# Editing a nanobody against a HicB-like antitoxin

The target is a HicB-like antitoxin domain-containing protein from Alphaproteobacteria. Its binding site spans a set of strands, the adjoining loops and nearby helices, with both nonpolar and acidic patches.

Target sequence: MAYYTAILHRGGDDSIGVSFPDLPGCIAQGDSVDAALVSAEDAATFHVEGLIEAGEAVPVARSLDALRADPEFFDDFAGNIAVVLVPLTIPSRSVRVNLTFDENLLAAIDRAAERTGASRSGFLADAARAKLTAA

Starting nanobody (VHH), 120 residues: DVQLVESGGGLVQAGGSLGLSCAASGTDISKNQMGWYRQAPGKQREMVATSYRDRPPRYADSAKGRFTISRDNAKNTVYLQMNSLKPEDTAVYYCNYIVILGGGRYENYWGQGTQVTVSS

Modelled complex:
Amino acid sequence: MAYYTAILHRGGDDSIGVSFPDLPGCIAQGDSVDAALVSAEDAATFHVEGLIEAGEAVPVARSLDALRADPEFFDDFAGNIAVVLVPLTIPSRSVRVNLTFDENLLAAIDRAAERTGASRSGFLADAARAKLTAA
Amino acid sequence: DVQLVESGGGLVQAGGSLGLSCAASGTDISKNQMGWYRQAPGKQREMVATSYRDRPPRYADSAKGRFTISRDNAKNTVYLQMNSLKPEDTAVYYCNYIVILGGGRYENYWGQGTQVTVSS
């Protein structure tokens, strides 16, 4: 369980926008604070799951003190309407490994991954999970 | 003056395909989150696909495997390729642009919408 800082912003239409300093580009919105927070949890969950499926590192949730000291977020913290912590269940951390494959098999893997929008690592992880549950 | 103009909607038979476009002006989409939402009659507007600057796109469960969001930064345009369309996909489709301004504010822009109708 990790807690990611979420910053709430007001829109001109009184809707609520939510940004995550440690999940750059993860933005959610809703017509109320409650709706925006539900949307934010869903968006952050999808964001983190997508990183894991792509074989990318999940950013560490920094402390609030560290975030407030980051110049990139000074404006966000100066005028937000609220700062909250959003709990996420984070699967096991990705570990970099080196593997050797038959050249033709690896090419087939890459083509299959591309068809589904997955990375090489994501495809292989999915295949391994399927094999493990079939055993 | 941010403007978003959707196009490409229409009537299509179930199993068919449509490509939607959203031409943006007054902003540079290459640096921002863009998305497609849809609203069927009597339902709430729902996210269909989100395109991030530096991450893989996110899709609603109902769209995964059938829809593809992409962008052409040179044309300042975002696309939604919809394949294997179902009658349940019938809705007005909206392009969306969100930017966090700081200072307690964000901006949320929507296009006029384009109608997609999928006949059985």

Numbering is sequential along each chain and follows no antibody scheme. All structures and outcomes here are computed predictions, untested by experiment. Each mutant is built from the running best and compared with it, and edits are always in the binder.

## 1. I100D and R105T

In CDR3, Ile100 packs on target His9, Ser19 and Ile27, while Arg105 grazes His9 and Arg10. Do I100D and R105T strengthen binding?

Result: No, predicted binding is far weaker, and no reliable pose emerges. Burying a charge against Ile27 is probably costly, though either edit could be responsible.

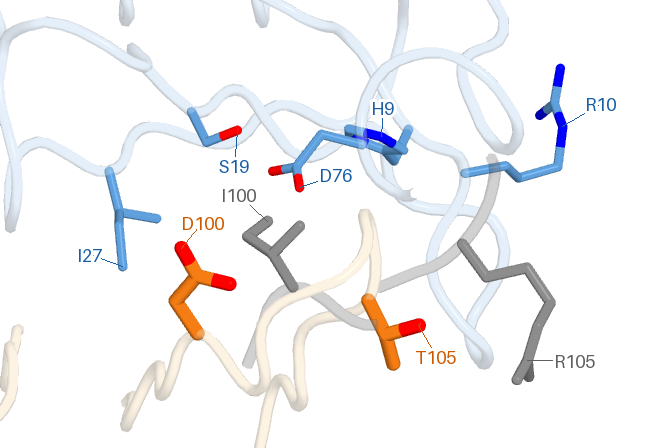
I100D and R105T near target His9, Arg10, Ser19 and Ile27, with old side chains gray, new ones orange and target residues blue. The close-ups each come from a single predicted structure, whose polar contacts are dashed; only those that persist from model to model count as bonds in the text.

## 2. R58Y and G104L

Arg58 in CDR2 rests on target Asp42, Ala43 and Phe46. Gly104 in CDR3 makes backbone hydrogen bonds with target Arg10 and Gly79. Should R58Y with G104L be avoided?

Result: Yes, predicted binding drops, and the pose is uncertain. Leucine may crowd the backbone pairing, but the edits cannot be separated.

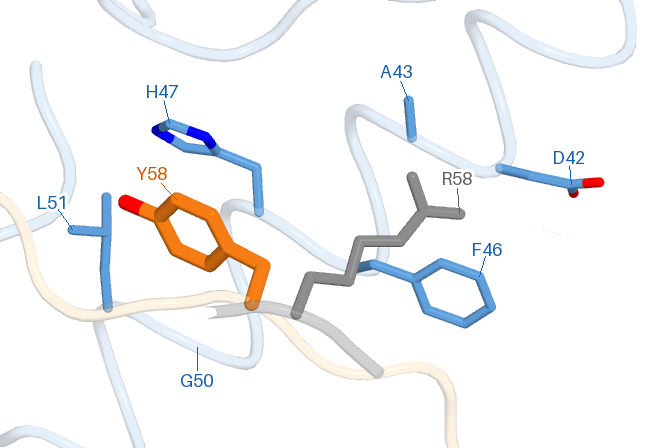
R58Y beside target Asp42, Ala43, Phe46 and His47.

## 3. Q33W and G103Y

Gln33 in CDR1 packs on target Ile27 and hydrogen-bonds to its backbone. Gly103 in CDR3 pairs with the backbone of target Asp75. Do Q33W and G103Y weaken or strengthen the grip?

Result: They strengthen the predicted grip greatly, and this mutant becomes the running best. Trp33 covers Gly25 and Ile27 and hydrogen-bonds to the Gly25 backbone. Tyr103 packs on Asp75 and Ala78, pairs with both backbones and adds a further hydrogen bond to Asp75. Both rings plausibly bury more surface while keeping polar groups satisfied.

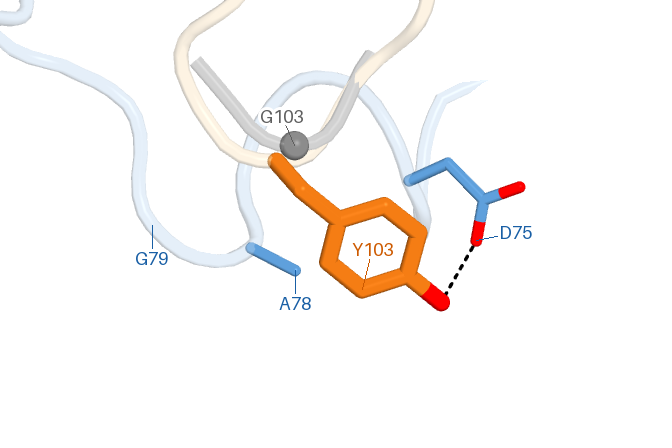
G103Y beside target Asp75, Ala78 and Gly79.

## 4. I98Y and Y103D

In CDR3, Ile98 packs on target Ile27, and Tyr103 holds target Asp75 and Ala78. Do I98Y and Y103D improve binding?

Result: No, modelled binding is much weaker. Tyr98 reaches Gly17 and the Val18 backbone, but Asp103 only brushes Gly79, and binder Asn96, Ile100 and Gly104 all lose contacts. CDR3 seems to be unseated by one edit or both.

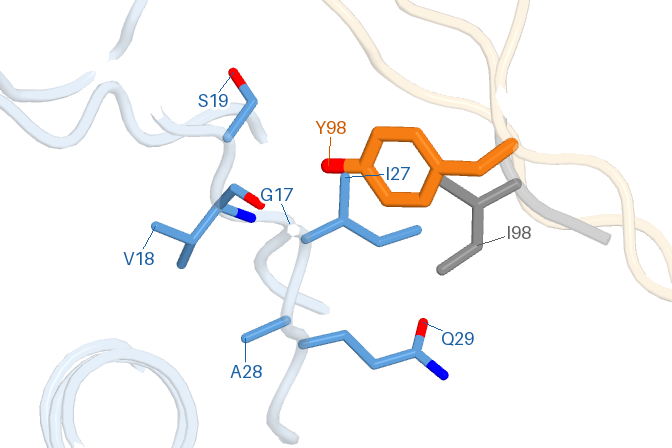
I98Y among target Gly17, Val18, Ile27 and Gln29.

## 5. P56N and I98L

Pro56 in CDR2 hardly reaches target Glu56, and Ile98 sits on target Ile27. Should P56N with I98L be avoided?

Result: No, the pair boosts predicted binding and is carried forward. Asn56 hydrogen-bonds to Glu56, and Leu98 packs on Gln29 as well as Ile27. A new donor for the carboxylate and a better-fitting aliphatic shape may both contribute.

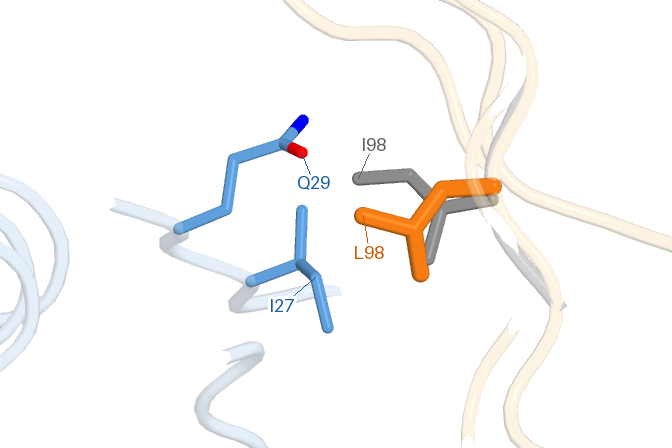
I98L against target Ile27 and Gln29.

## 6. Y59D

Tyr59 in CDR2 makes only glancing contact with target Phe46. Does Y59D loosen or tighten the grip?

Result: It loosens the predicted grip sharply. Asp59 also just grazes Phe46, so direct contacts explain little. Binder Arg58 gains a salt bridge to Glu56, but Tyr37, Asn56 and Arg58 lose hydrogen bonds, suggesting that the tyrosine helps position the binding surface.

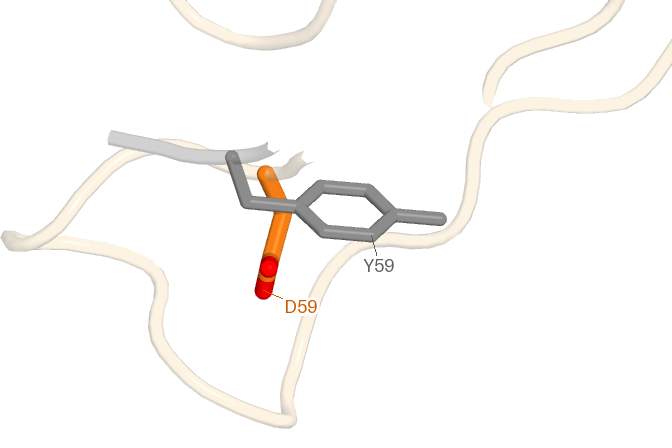
Y59D, with the old binder laid onto the new pose and no target residue near enough to draw.

## 7. R105S

Arg105 in CDR3 lightly brushes target His9, Arg10 and Gly12. Does R105S strengthen binding?

Result: No, computed binding is far weaker. Ser105 still skims His9 and Arg10, while binder Arg58 loses its hydrogen bonds to His47. The local contacts do not account for so large a loss.

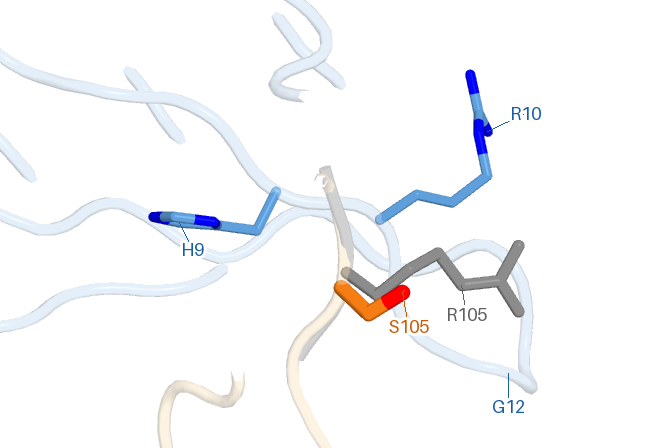
R105S near target His9, Arg10 and Gly12.

## 8. Y103D

Tyr103 packs on target Asp75 and Ala78 and hydrogen-bonds with both. Should Y103D on its own be avoided?

Result: Yes, predicted binding drops steeply, with no dependable pose. The edit removes the ring and puts a negative charge near Asp75, where repulsion is likely. It may therefore explain much of the loss in mutant 4.

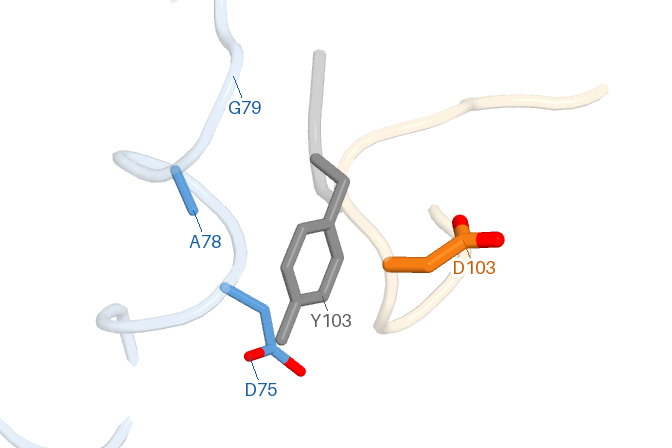
Y103D laid onto the earlier design's pose, beside target Asp75, Ala78 and Gly79.

## 9. Y103G

Tyr103, seated on target Asp75 and Ala78, here reverts to the starting glycine. Does Y103G weaken or strengthen the grip?

Result: It weakens the modelled grip greatly. Gly103 keeps only backbone bonding with Ala78. Since no charge is added, the tyrosine side chain itself appears to matter, which supports a role for it in mutant 3.

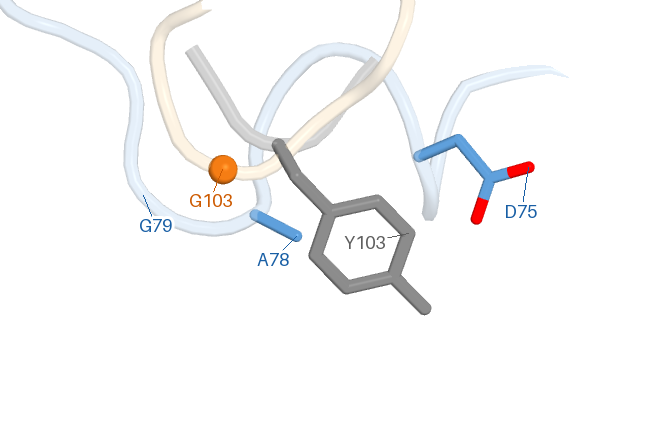
Y103G beside target Asp75, Ala78 and Gly79.

## 10. N96S

Asn96 in CDR3 hydrogen-bonds to target Gln29. Does N96S improve binding?

Result: No, predicted binding gets weaker. Ser96 makes no lasting target contact, and binder Tyr37 also loses its hydrogen bond to Gln29. Serine is probably too short to sustain this polar network.

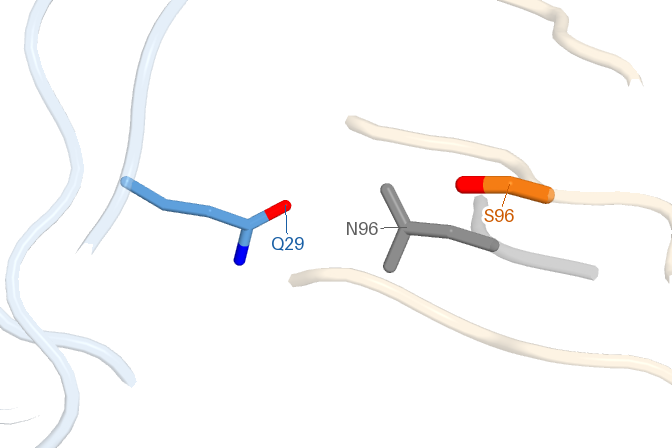
N96S near target Gln29.

## 11. R58D

Arg58 now packs on target His47 and Gly50 and hydrogen-bonds to the side chain and backbone of His47. Should R58D be avoided?

Result: No, it boosts predicted binding, and this mutant is the new running best. Asp58 keeps packing and a hydrogen bond with His47 but gives up the other contacts. A short carboxylate may suit the histidine better than a long, flexible cation does.

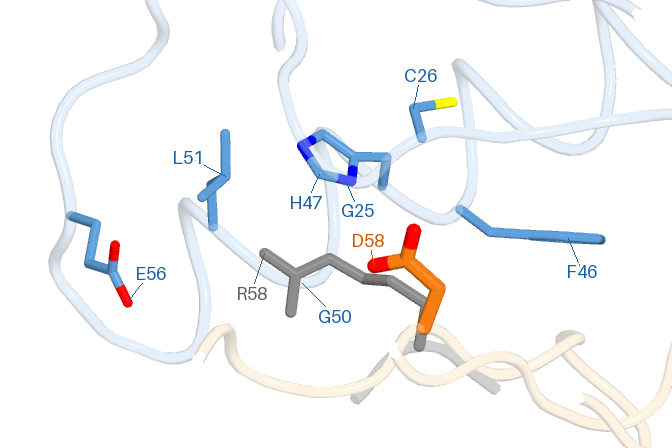
R58D near target Phe46, His47, Gly50 and Glu56.

## 12. T50R and Y52M

In CDR2, Thr50 rests on target Ile27 and Tyr52 on target Gly25. Do T50R and Y52M loosen or tighten the grip?

Result: They loosen the predicted grip considerably. Arg50 adds a hydrogen bond to the Ile27 backbone, and Met52 reaches Pro24. However, binder Tyr37 loses its bond to Gln29, and Ala60 and Asp61 leave Phe46. The bulky arginine may push the framework away, although neither edit is tested alone.

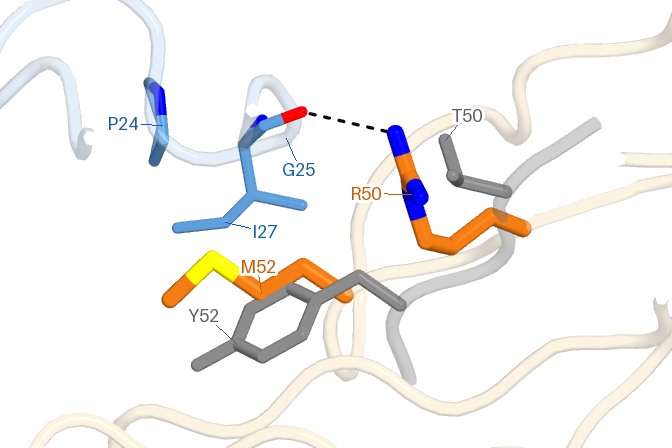
T50R and Y52M beside target Pro24, Gly25 and Ile27.

## 13. I100P and Y103K

Ile100 lies against target His9, Ser19 and Ile27, and Tyr103 against target Asp75 and Ala78. Do I100P and Y103K strengthen binding?

Result: No, computed binding is much weaker, and the model cannot settle on a pose. Proline may distort CDR3, and lysine, despite complementing Asp75 in charge, lacks the ring's flat packing surface.

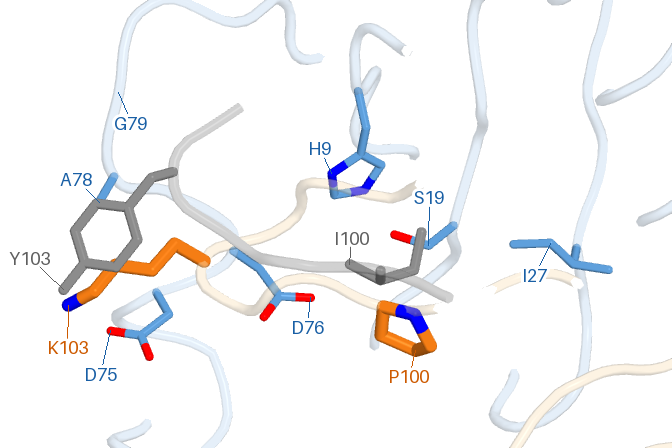
I100P and Y103K laid onto the earlier design's pose, near target His9, Ile27, Asp75 and Ala78.

## 14. D58Y and G102K

Asp58 packs on and hydrogen-bonds to target His47, while Gly102 in CDR3 skirts target Asp75 and Asp76. Should D58Y with G102K be avoided?

Result: Yes, predicted binding falls sharply, leaving no trustworthy pose. Tyr58 may fit poorly against the helix, or the loop may need glycine's flexibility. As in mutant 2, a second edit obscures the tyrosine's effect.

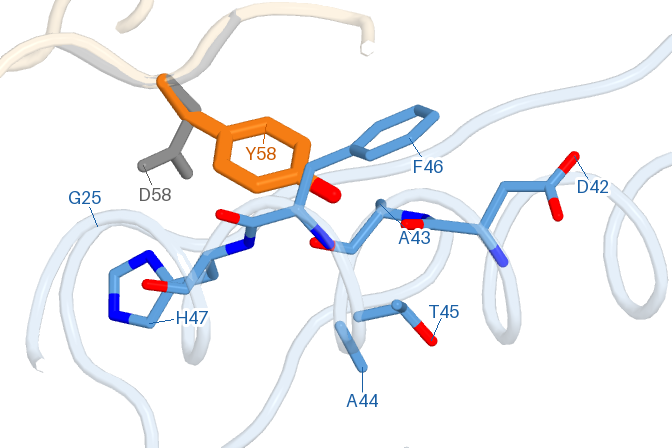
D58Y laid onto the earlier design's pose, near target Ala43, Phe46 and His47.

## 15. T50R and G104N

Thr50 packs on target Ile27, and Gly104 pairs with the backbones of target Arg10 and Ala78. Do T50R and G104N weaken or strengthen the grip?

Result: They weaken the modelled grip greatly, and the binder's placement is uncertain. Both positions may lack room for larger side chains, which would also fit mutants 2 and 12.

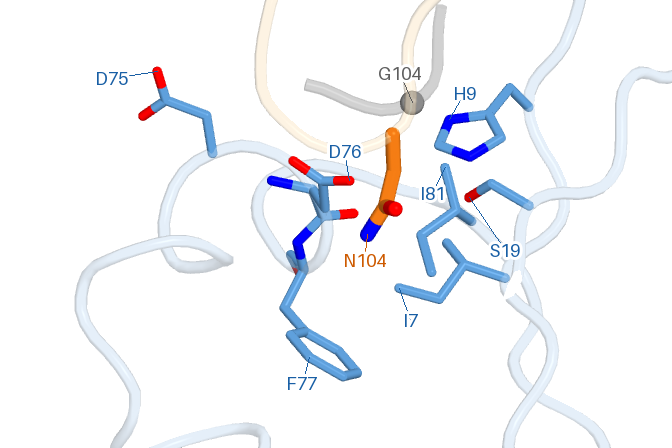
G104N laid onto the earlier design's pose, near target His9, Asp75, Asp76 and Phe77.

## 16. L98Y and I100T

Leu98 packs on target Ile27 and Gln29, and Ile100 on target His9, Ser19 and Ile27. Do L98Y and I100T improve binding?

Result: No, predicted binding is far weaker. Tyr98 keeps leucine's contacts and adds Gly17 and a hydrogen bond to the Val18 backbone, but Thr100 retains only His9. Lost nonpolar packing, crowding by the ring, or both may outweigh the gains.

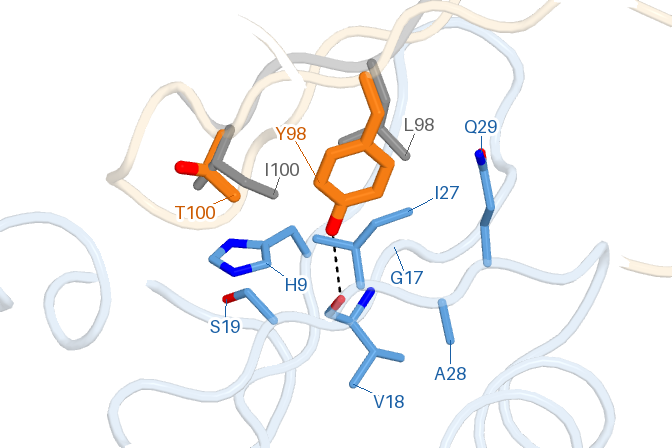
L98Y and I100T among target His9, Gly17, Val18, Ser19, Ile27 and Gln29.

## The overall best

Mutant 11 is the best design, carrying Q33W, P56N, R58D, I98L and G103Y. Its interface is modelled with confidence, and it is predicted to bind far better than the starting nanobody.

Final sequence: DVQLVESGGGLVQAGGSLGLSCAASGTDISKNWMGWYRQAPGKQREMVATSYRDRNPDYADSAKGRFTISRDNAKNTVYLQMNSLKPEDTAVYYCNYLVILGYGRYENYWGQGTQVTVSS

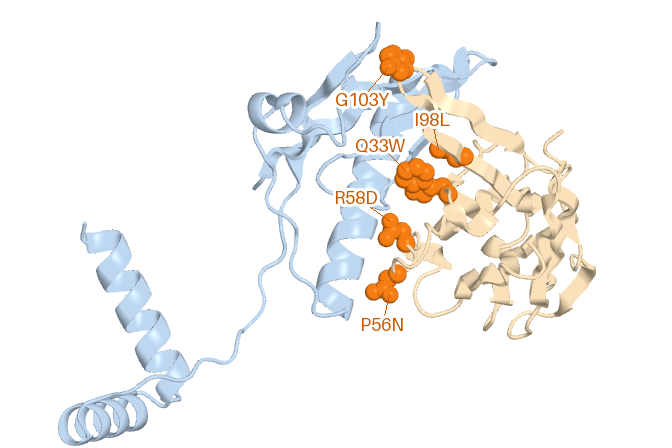
The whole final complex, with the target pale blue, the binder pale orange and side chains that differ from the start as orange spheres.

## What this target wants

The predictions favor covering target Gly25 and Ile27 with binder Trp33, aliphatic Leu98 and Ile100, and compact Thr50. Target Gln29 suits polar partners long enough to reach it: Tyr37, Asn96 and Asn108. In CDR3, Tyr103 supplies a ring for target Asp75 and Ala78, Gly104 pairs backbones, and the unedited Tyr106 lies along target His9 to Gly17. Short polar Asn56 and Asp58 suit target Glu56 and His47, while framework residues cover Phe46 and Lys64 pairs with Glu49 and Glu53.

The predictions argue against replacing Tyr103, shortening Asn96, or making Y59D or R105S, even though those last two positions hardly meet the target. Larger residues at 50, 102 and 104, tyrosine at 58 or 98, methionine at 52, and polar residues or proline at 100 also look unfavorable, but that evidence comes only from paired edits.